The starting design is an 82-residue helical minibinder against a Zn-ribbon domain-containing OB-fold protein from Actinomycetes.

Target sequence: MDPSPFSGGTMDLRDVPAPDLDDPLFQGYWAGTAKGKLILPRCSGCERMNWPPRAMCPHCRSLKFEWEEHRPSGTLFSWTVVGRATAPGYREVPYTVGIIALDDAPVRLMGTVVGVEPDDIAMDMPLSARFTKAGSSLEFTVVQWGPALSRPVSSI

Starting design: MPFNLSNLSQEEWDALEEDFEEKLEKFARRHGGRMSDEDLEEFAKEVLKEVFGDSEEVEEMSEDEYISFFEMMALLMIIGMR

Co-folded model of the target and the binder:
């Protein structure tokens, strides 16, 4: 059984290559993650959420989008446990890639799943976003998804 | 030659990315949510065939190459690495 990277911590993401943080299609998103917020584009023409960001809305062809904050919570729609170190910067295997359905918008995001053993991962499990520093020469903040950090004592 | 990811045109990249998450979620639901290596290979074949057809280059890819394609696409969606 491969060691789990999910035991209580985050992966070391310093070798992950930085995206183009000045890309205007993604600028609101990366500005959001740097502040610990999930900020996603909504079409101003038809009000549909668009993910990934696009220059033109595929539904109404508007070129105008508004960046809006969303709760950083969702449920796990699908996942795969990656056992190979083929991706740049993701050298610690195994790791989990998931699709997360947001709770407050009809948007699904891909991200890594952390803080849960692979055998405990289940469809529809509740997850919250974690904002993790990545990169080295160009630092950025990546979203990872994991179980909500529990409070030590729950009276109810 | 369309298979060589380092030589793809912007239009070919756009086609691969089009609805990638939607395609993956539909595929994953057919397979119960968790995807095996064989599921990833099958999914990658569907995506590549949709964009490049039944090209000999795609048909000759190994299991590892299909899985590497999936991992690269997932990273593109997660961190916008293009």
């Amino acid at each position: 059984m491969d060691p789990s990277p999910f035991s209580g911590g985050t992966m070391d993401l310093r070798d992950v290559p930085a995206p183009d943080l000045d890309d205007p299609l993604f600028q609101g998103y990366w500005a959001g993650t740097a502040k610990g917020k999930l900020i996603l584009p909504r079409c101003s023409g038809c009000e549909r959420m668009n993910w990934p960001p696009r220059a033109m809305c595929p539904h109404c062809r508007s070129l105008k989008f508004e960046w809006e904050e969303h709760r950083p919570s969702g449920t796990l729609f699908s996942w795969t446990v990656v056992g190979r170190a083929t991706a740049p910067g993701y050298r610690e295997v195994p790791y989990t890639v998931g699709i997360i359905a947001l709770d407050d918008a009809p948007v699904r995001l891909m991200g890594t799943v952390v803080g849960v053993e692979p055998d405990d991962i289940a469809m529809d499990m509740p997850l919250s976003a974690r904002f993790t520093k990545a990169g080295s020469s160009l630092e950025f903040t990546v979203v990872q998804w994991g179980p909500a950090l529990s409070r030590p004592v729950s009276s109810i | 030659m369309p298979f060589n990811l380092s030589n793809l045109s912007q239009e070919e990249w756009d086609a691969l990315e089009e609805d990638f998450e939607e395609k993956l979620e539909k595929f994953a639901r057919r397979h119960g949510g968790r995807m095996s290596d064989e599921d990833l290979e099958e999914f990658a074949k569907e995506v590549l065939k949709e964009v490049f057809g039944d090209s000999e280059e795609v048909e000759e890819m190994s299991e590892d190459e299909y899985i590497s394609f999936f991992e690269m696409m997932a990273l593109l969606m997660i961190i916008g690495m293009r």

The binder's first helix lies against the target's strands at Phe77, Ile99 and Met110, and the following loop pairs backbones with target Trp79. Its last helix and tail reach target Val82, Tyr90 and Trp30. All structures and binding changes here come from a computer model judging predicted interfaces, not from measurement.

## Mutant 1

What does Glu21Pro + Gly32Met + Leu40Asn do to the starting design?

Prediction: Binding is reduced, and the model finds no reliable pose. Binder Glu21 originally rests on target Met110, Leu40 on target Thr80, and Gly32 grazes target Met123. Proline may disrupt the first helix, but any of the replacements could be responsible.

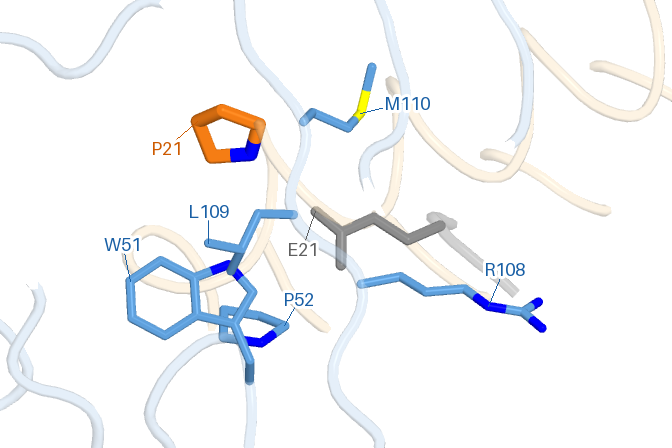
Glu21Pro laid onto the earlier pose near target Arg108 and Met110, with the old side chain gray, the new one orange and target residues blue. In every panel, a dashed line is a polar contact in that particular model; the description keeps to bonds found in a majority of the models.

## Mutant 2

How does Arg34Leu + Phe70Glu fare?

Prediction: The pair is harmful, leaving placement uncertain. Binder Arg34 starts against target Trp79, and Phe70 against target Thr80. Putting a charge where an aromatic ring packs is plausibly costly, though neither replacement is tested alone.

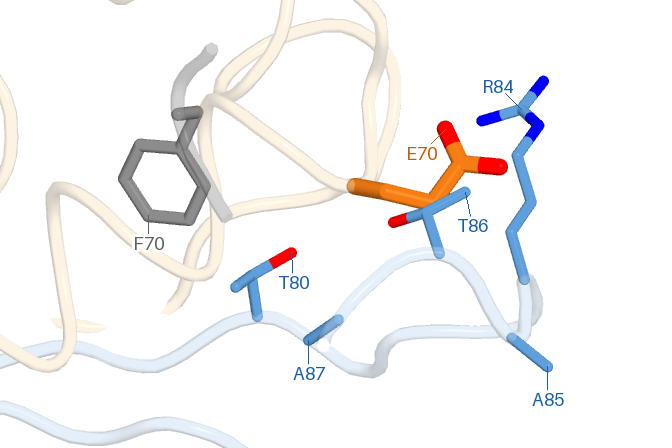
Phe70Glu laid onto the earlier pose near target Thr80 and Arg84.

## Mutant 3

Can the loop take Gly32Tyr + Gly33Phe?

Prediction: This mutant is inferior by the score and has no dependable pose. Binder Gly33 originally hydrogen-bonds to target Trp79, backbone to backbone. Glycine permits tight turns and close approach, which bulky rings may prevent.

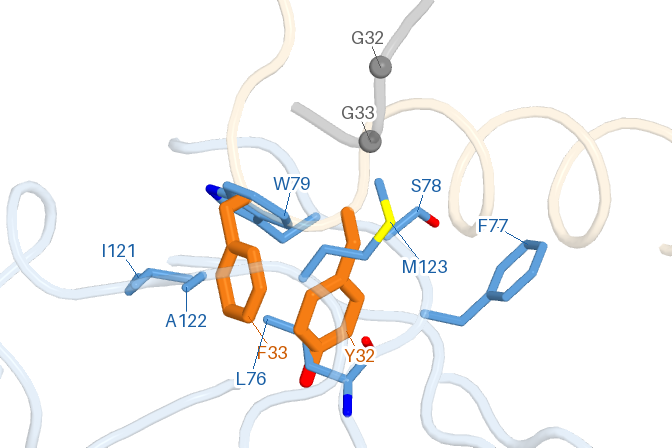
Gly32Tyr + Gly33Phe laid onto the earlier pose near target Trp79 and Met123.

## Mutant 4

What follows from Ala28Arg?

Prediction: Binding is essentially unchanged. Alanine only brushes target Ser78, whereas arginine bonds to the target's Phe77 backbone, packs on Phe77 and Met123, and forms a salt bridge with Asp124. Binder Glu25, Arg29 and Phe70 lose packing, perhaps cancelling the gain. The starting design stays.

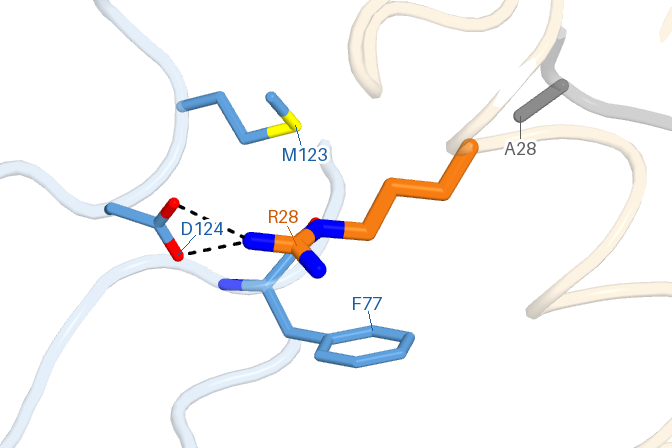
Ala28Arg near target Phe77, Met123 and Asp124, with the old binder laid onto the new pose.

## Mutant 5

What about Glu21Met + Ile79Asn?

Prediction: Binding is improved, and this becomes the working design. Binder Asn79 trades packing on target Trp30 for a hydrogen bond to target Tyr90, while Met21 hardly touches target Met110. Binder Glu17 also gains a salt bridge to target Arg54. The new hydrogen bond is an appealing explanation, but the replacements share the credit.

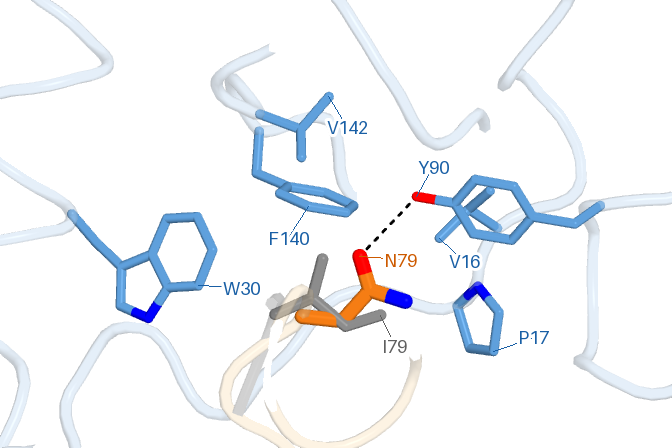
Ile79Asn among target Pro17, Trp30 and Tyr90.

## Mutant 6

How does the working design respond to Asn79Ala?

Prediction: The replacement is damaging, and the pose becomes unreliable. Alanine offers neither asparagine's hydrogen bond to target Tyr90 nor isoleucine's bulk against target Trp30, suggesting that this position needs some such hold. Asn79 stays.

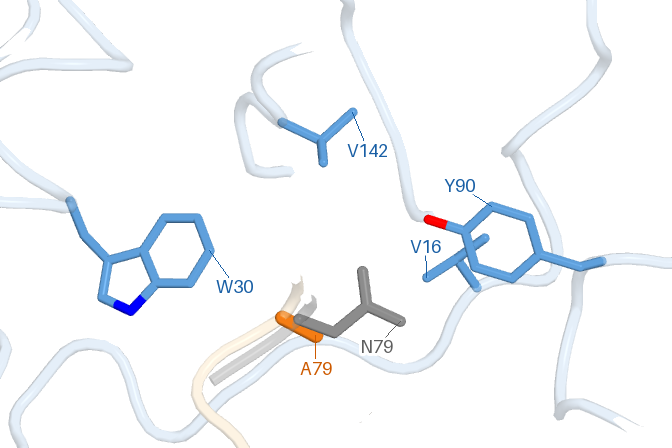
Asn79Ala near target Trp30 and Tyr90.

## Mutant 7

Where does Ala28Ser + Arg29Asn + Arg82Glu lead?

Prediction: Binding is reduced. In the working design, binder Arg29 engages the target's Phe77 backbone, Met123 and Asp124; the shorter, neutral asparagine keeps only packing on Phe77. Binder Ser28 loosens against that same ring, and residue 82 leaves target Phe26. These losses may outweigh removing a positive charge near target Arg54.

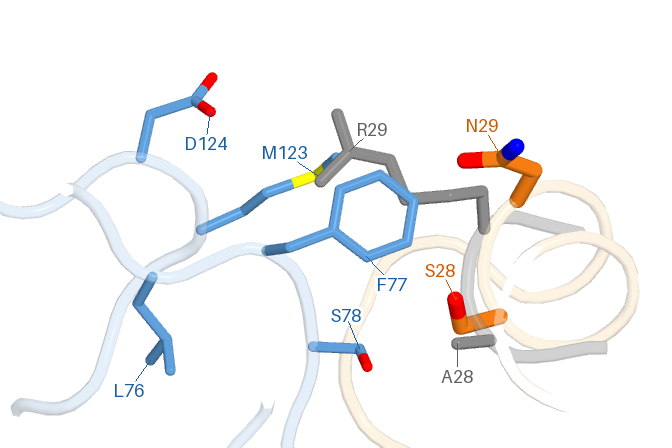
Ala28Ser + Arg29Asn near target Phe77, Met123 and Asp124.

## Mutant 8

Does Ile78Met make a difference?

Prediction: It is harmless, without clear benefit. The longer methionine extends packing from target Met110 and Gly111 to Val97 and Thr112, while binder Met35 loses its backbone bond to target Thr80. The working design keeps isoleucine.

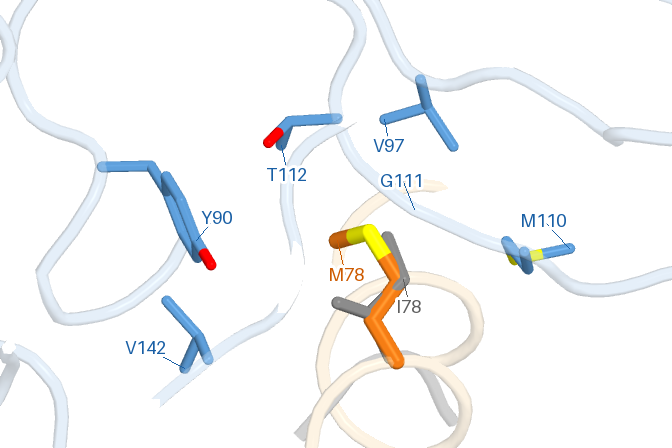
Ile78Met near target Val97, Met110, Gly111 and Thr112.

## Mutant 9

What comes of Leu24Val + Gly32Leu?

Prediction: Binding is sharply reduced, with no trustworthy pose. Valine is shorter and less suited to helices than leucine, so binder residue 24 may lose its hold on target Ile99. Binder Leu32 could also crowd the loop beside target Trp79 and Met123.

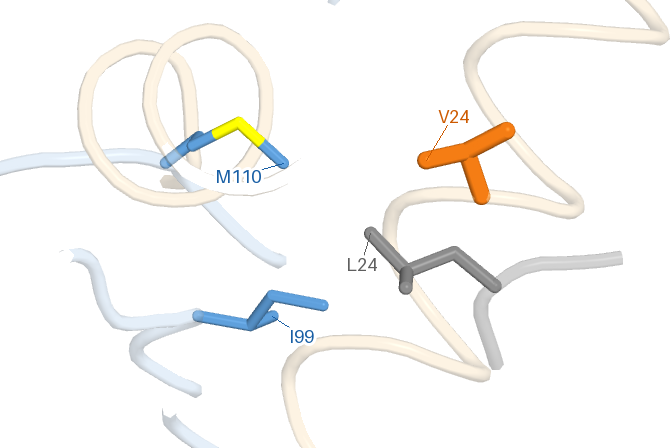
Leu24Val laid onto the earlier pose near target Ile99 and Met110.

## Mutant 10

What is the effect of Asp14Ser?

Prediction: It is tolerated, but brings no gain and is not kept. Binder Asp14 only skims target Arg54, and serine makes no lasting contact. The salt bridges of binder Glu17 and Glu25 disappear as Leu24 and Asn79 gain packing, so those charge pairs may be expendable.

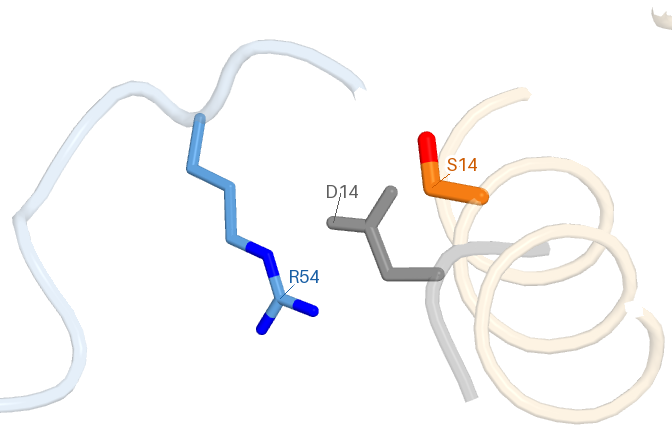
Asp14Ser beside target Arg54.

## Mutant 11

And Leu24Phe?

Prediction: This replacement is advantageous and joins the working design. Leucine rests on target Ile99; phenylalanine keeps that contact and spreads across target Trp79, Thr80, Val97 and Met110. The broad ring probably covers a largely hydrophobic patch that leucine only partly fills.

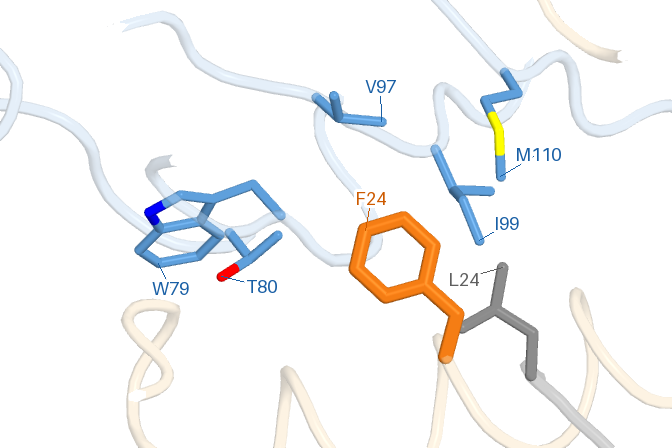
Leu24Phe near target Trp79, Thr80, Val97, Ile99 and Met110.

## Mutant 12

How does Ala28Gly compare?

Prediction: It is superior by the score and is carried forward. Binder residue 28 gives up packing on target Ser78, but Phe24 gains a backbone hydrogen bond to that serine, and Arg29 a salt bridge to target Asp124. Removing the methyl may let the helix settle closer. The arginine tolerated here earlier perhaps paid for its bulk with contacts of its own.

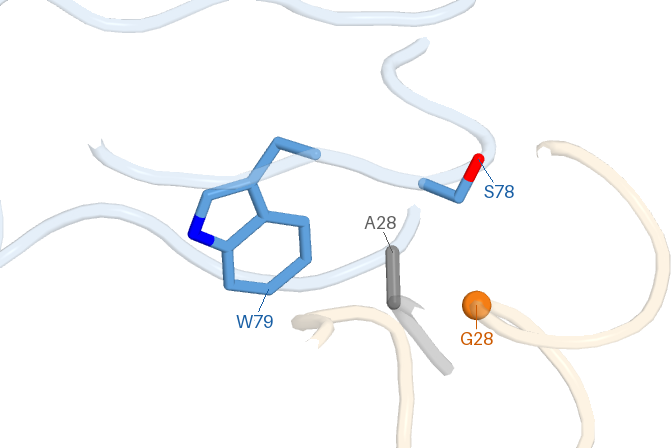
Ala28Gly beside target Ser78 and Trp79.

## Mutant 13

What does Ile78Met do in this new setting?

Prediction: Binding is again about unchanged, so isoleucine stays. Methionine adds target Tyr90 and Thr112 to its neighbours, and new backbone bonds appear elsewhere, but binder Asp14 loses a bond to target Arg54 and Leu75 leaves target Ala87. Either hydrophobic side chain seems adequate.

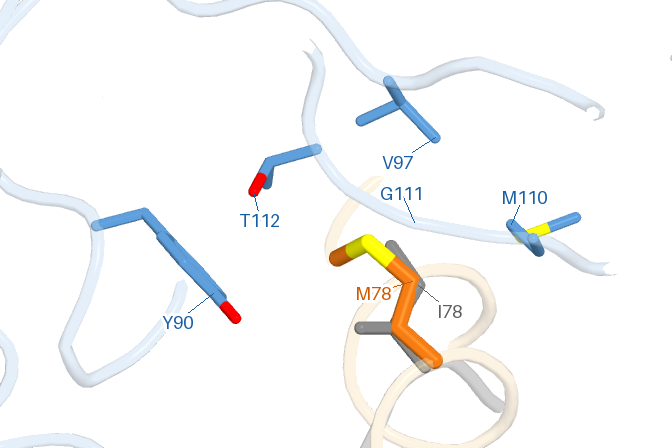
Ile78Met near target Tyr90, Val97, Met110 and Thr112.

## Mutant 14

What happens with Leu75Met + Ile78Met + Gly80Pro?

Prediction: The combination is helpful, and all three enter the working design. Binder Gly80 makes only glancing contact, whereas proline nestles among the target's Phe26, Tyr29, Trp30 and Trp51 and hydrogen-bonds through its backbone to Trp30. Binder Met75 keeps target Tyr90, exchanging Ala87 and Tyr95 for Pro17, and Met78 packs as in the previous mutant. Proline's rigid ring suits aromatic surroundings, but its contribution is not isolated.

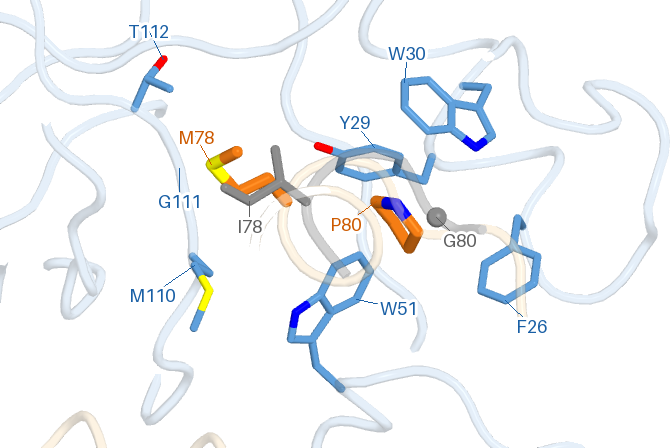
Ile78Met + Gly80Pro near target Phe26, Tyr29, Trp30, Trp51 and Met110.

## Mutant 15

How does Asn79Trp turn out?

Prediction: It is severely damaging. Tryptophan reaches target Leu13, Val16 and Val142, but gives up asparagine's packing on target Trp30 and hydrogen bond to target Tyr90. Binder Glu71 and Met72 also lose contacts, suggesting that the large ring displaces the last helix. Asn79 remains.

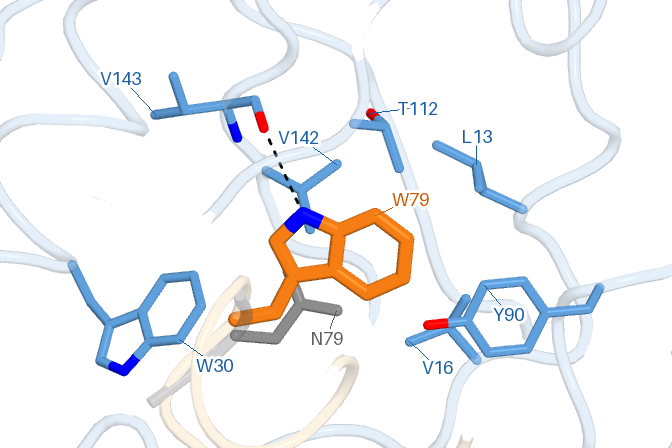
Asn79Trp near target Leu13, Val16, Trp30, Tyr90 and Val142.

## Mutant 16

What results from Glu17Ile + Gly28Ala + Glu71Asp?

Prediction: Binding is reduced. Binder Glu71 hydrogen-bonds to the target's Thr86, Ala87 and Tyr95, and the shorter aspartate appears unable to make these bonds. Binder Ile17 retains packing on target Pro52 but cannot pair with Arg54. With Ala28 restored, binder residues 24 and 28 lose their backbone bonds to target Ser78. Each replacement may contribute.

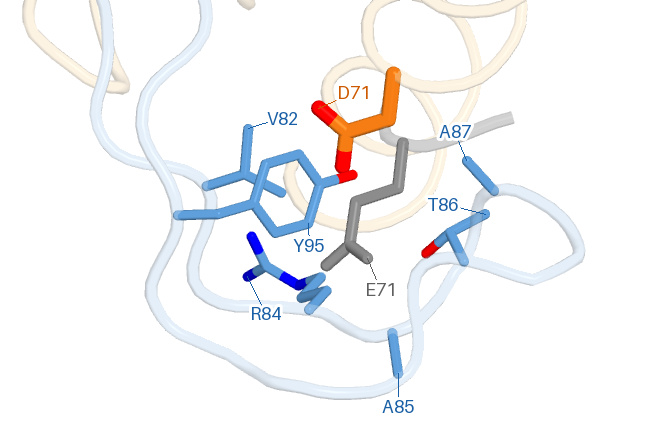
Glu71Asp near target Val82, Thr86, Ala87 and Tyr95.

## What the predictions favor

The best design overall is mutant 14, carrying Glu21Met + Leu24Phe + Ala28Gly + Leu75Met + Ile78Met + Ile79Asn + Gly80Pro. Its interface is confidently modelled, and its predicted binding is greatly improved over the start.

Final design: MPFNLSNLSQEEWDALEEDFMEKFEKFGRRHGGRMSDEDLEEFAKEVLKEVFGDSEEVEEMSEDEYISFFEMMAMLMMNPMR

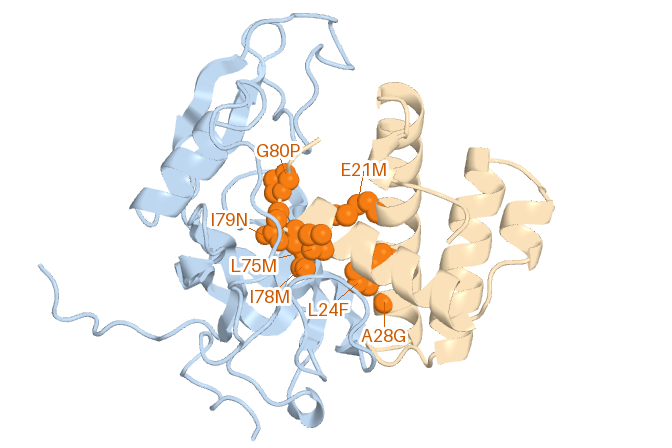
The whole final complex, with the target pale blue, the binder pale orange and side chains that differ from the start as orange spheres.

The predictions favor hydrophobic cover over the target's Val97, Ile99 and Met110, with phenylalanine at binder position 24 and isoleucine or methionine at 78. Beside target Ser78 they favor glycine at binder position 28. In the tail, they prefer a modest hydrogen-bonding side chain at 79, facing target Tyr90. Single replacements support these choices.

Evidence from combined replacements also points to binder Pro80 in the target's aromatic cluster, Arg29 reaching target Asp124, and Glu71 reaching target Thr86 and Tyr95. Avoid alanine or tryptophan at binder position 79. Be wary of bulk at loop glycines 32 and 33, proline at 21, charge at 70, and shorter side chains at 24, 29 and 71, although each appears only alongside other changes.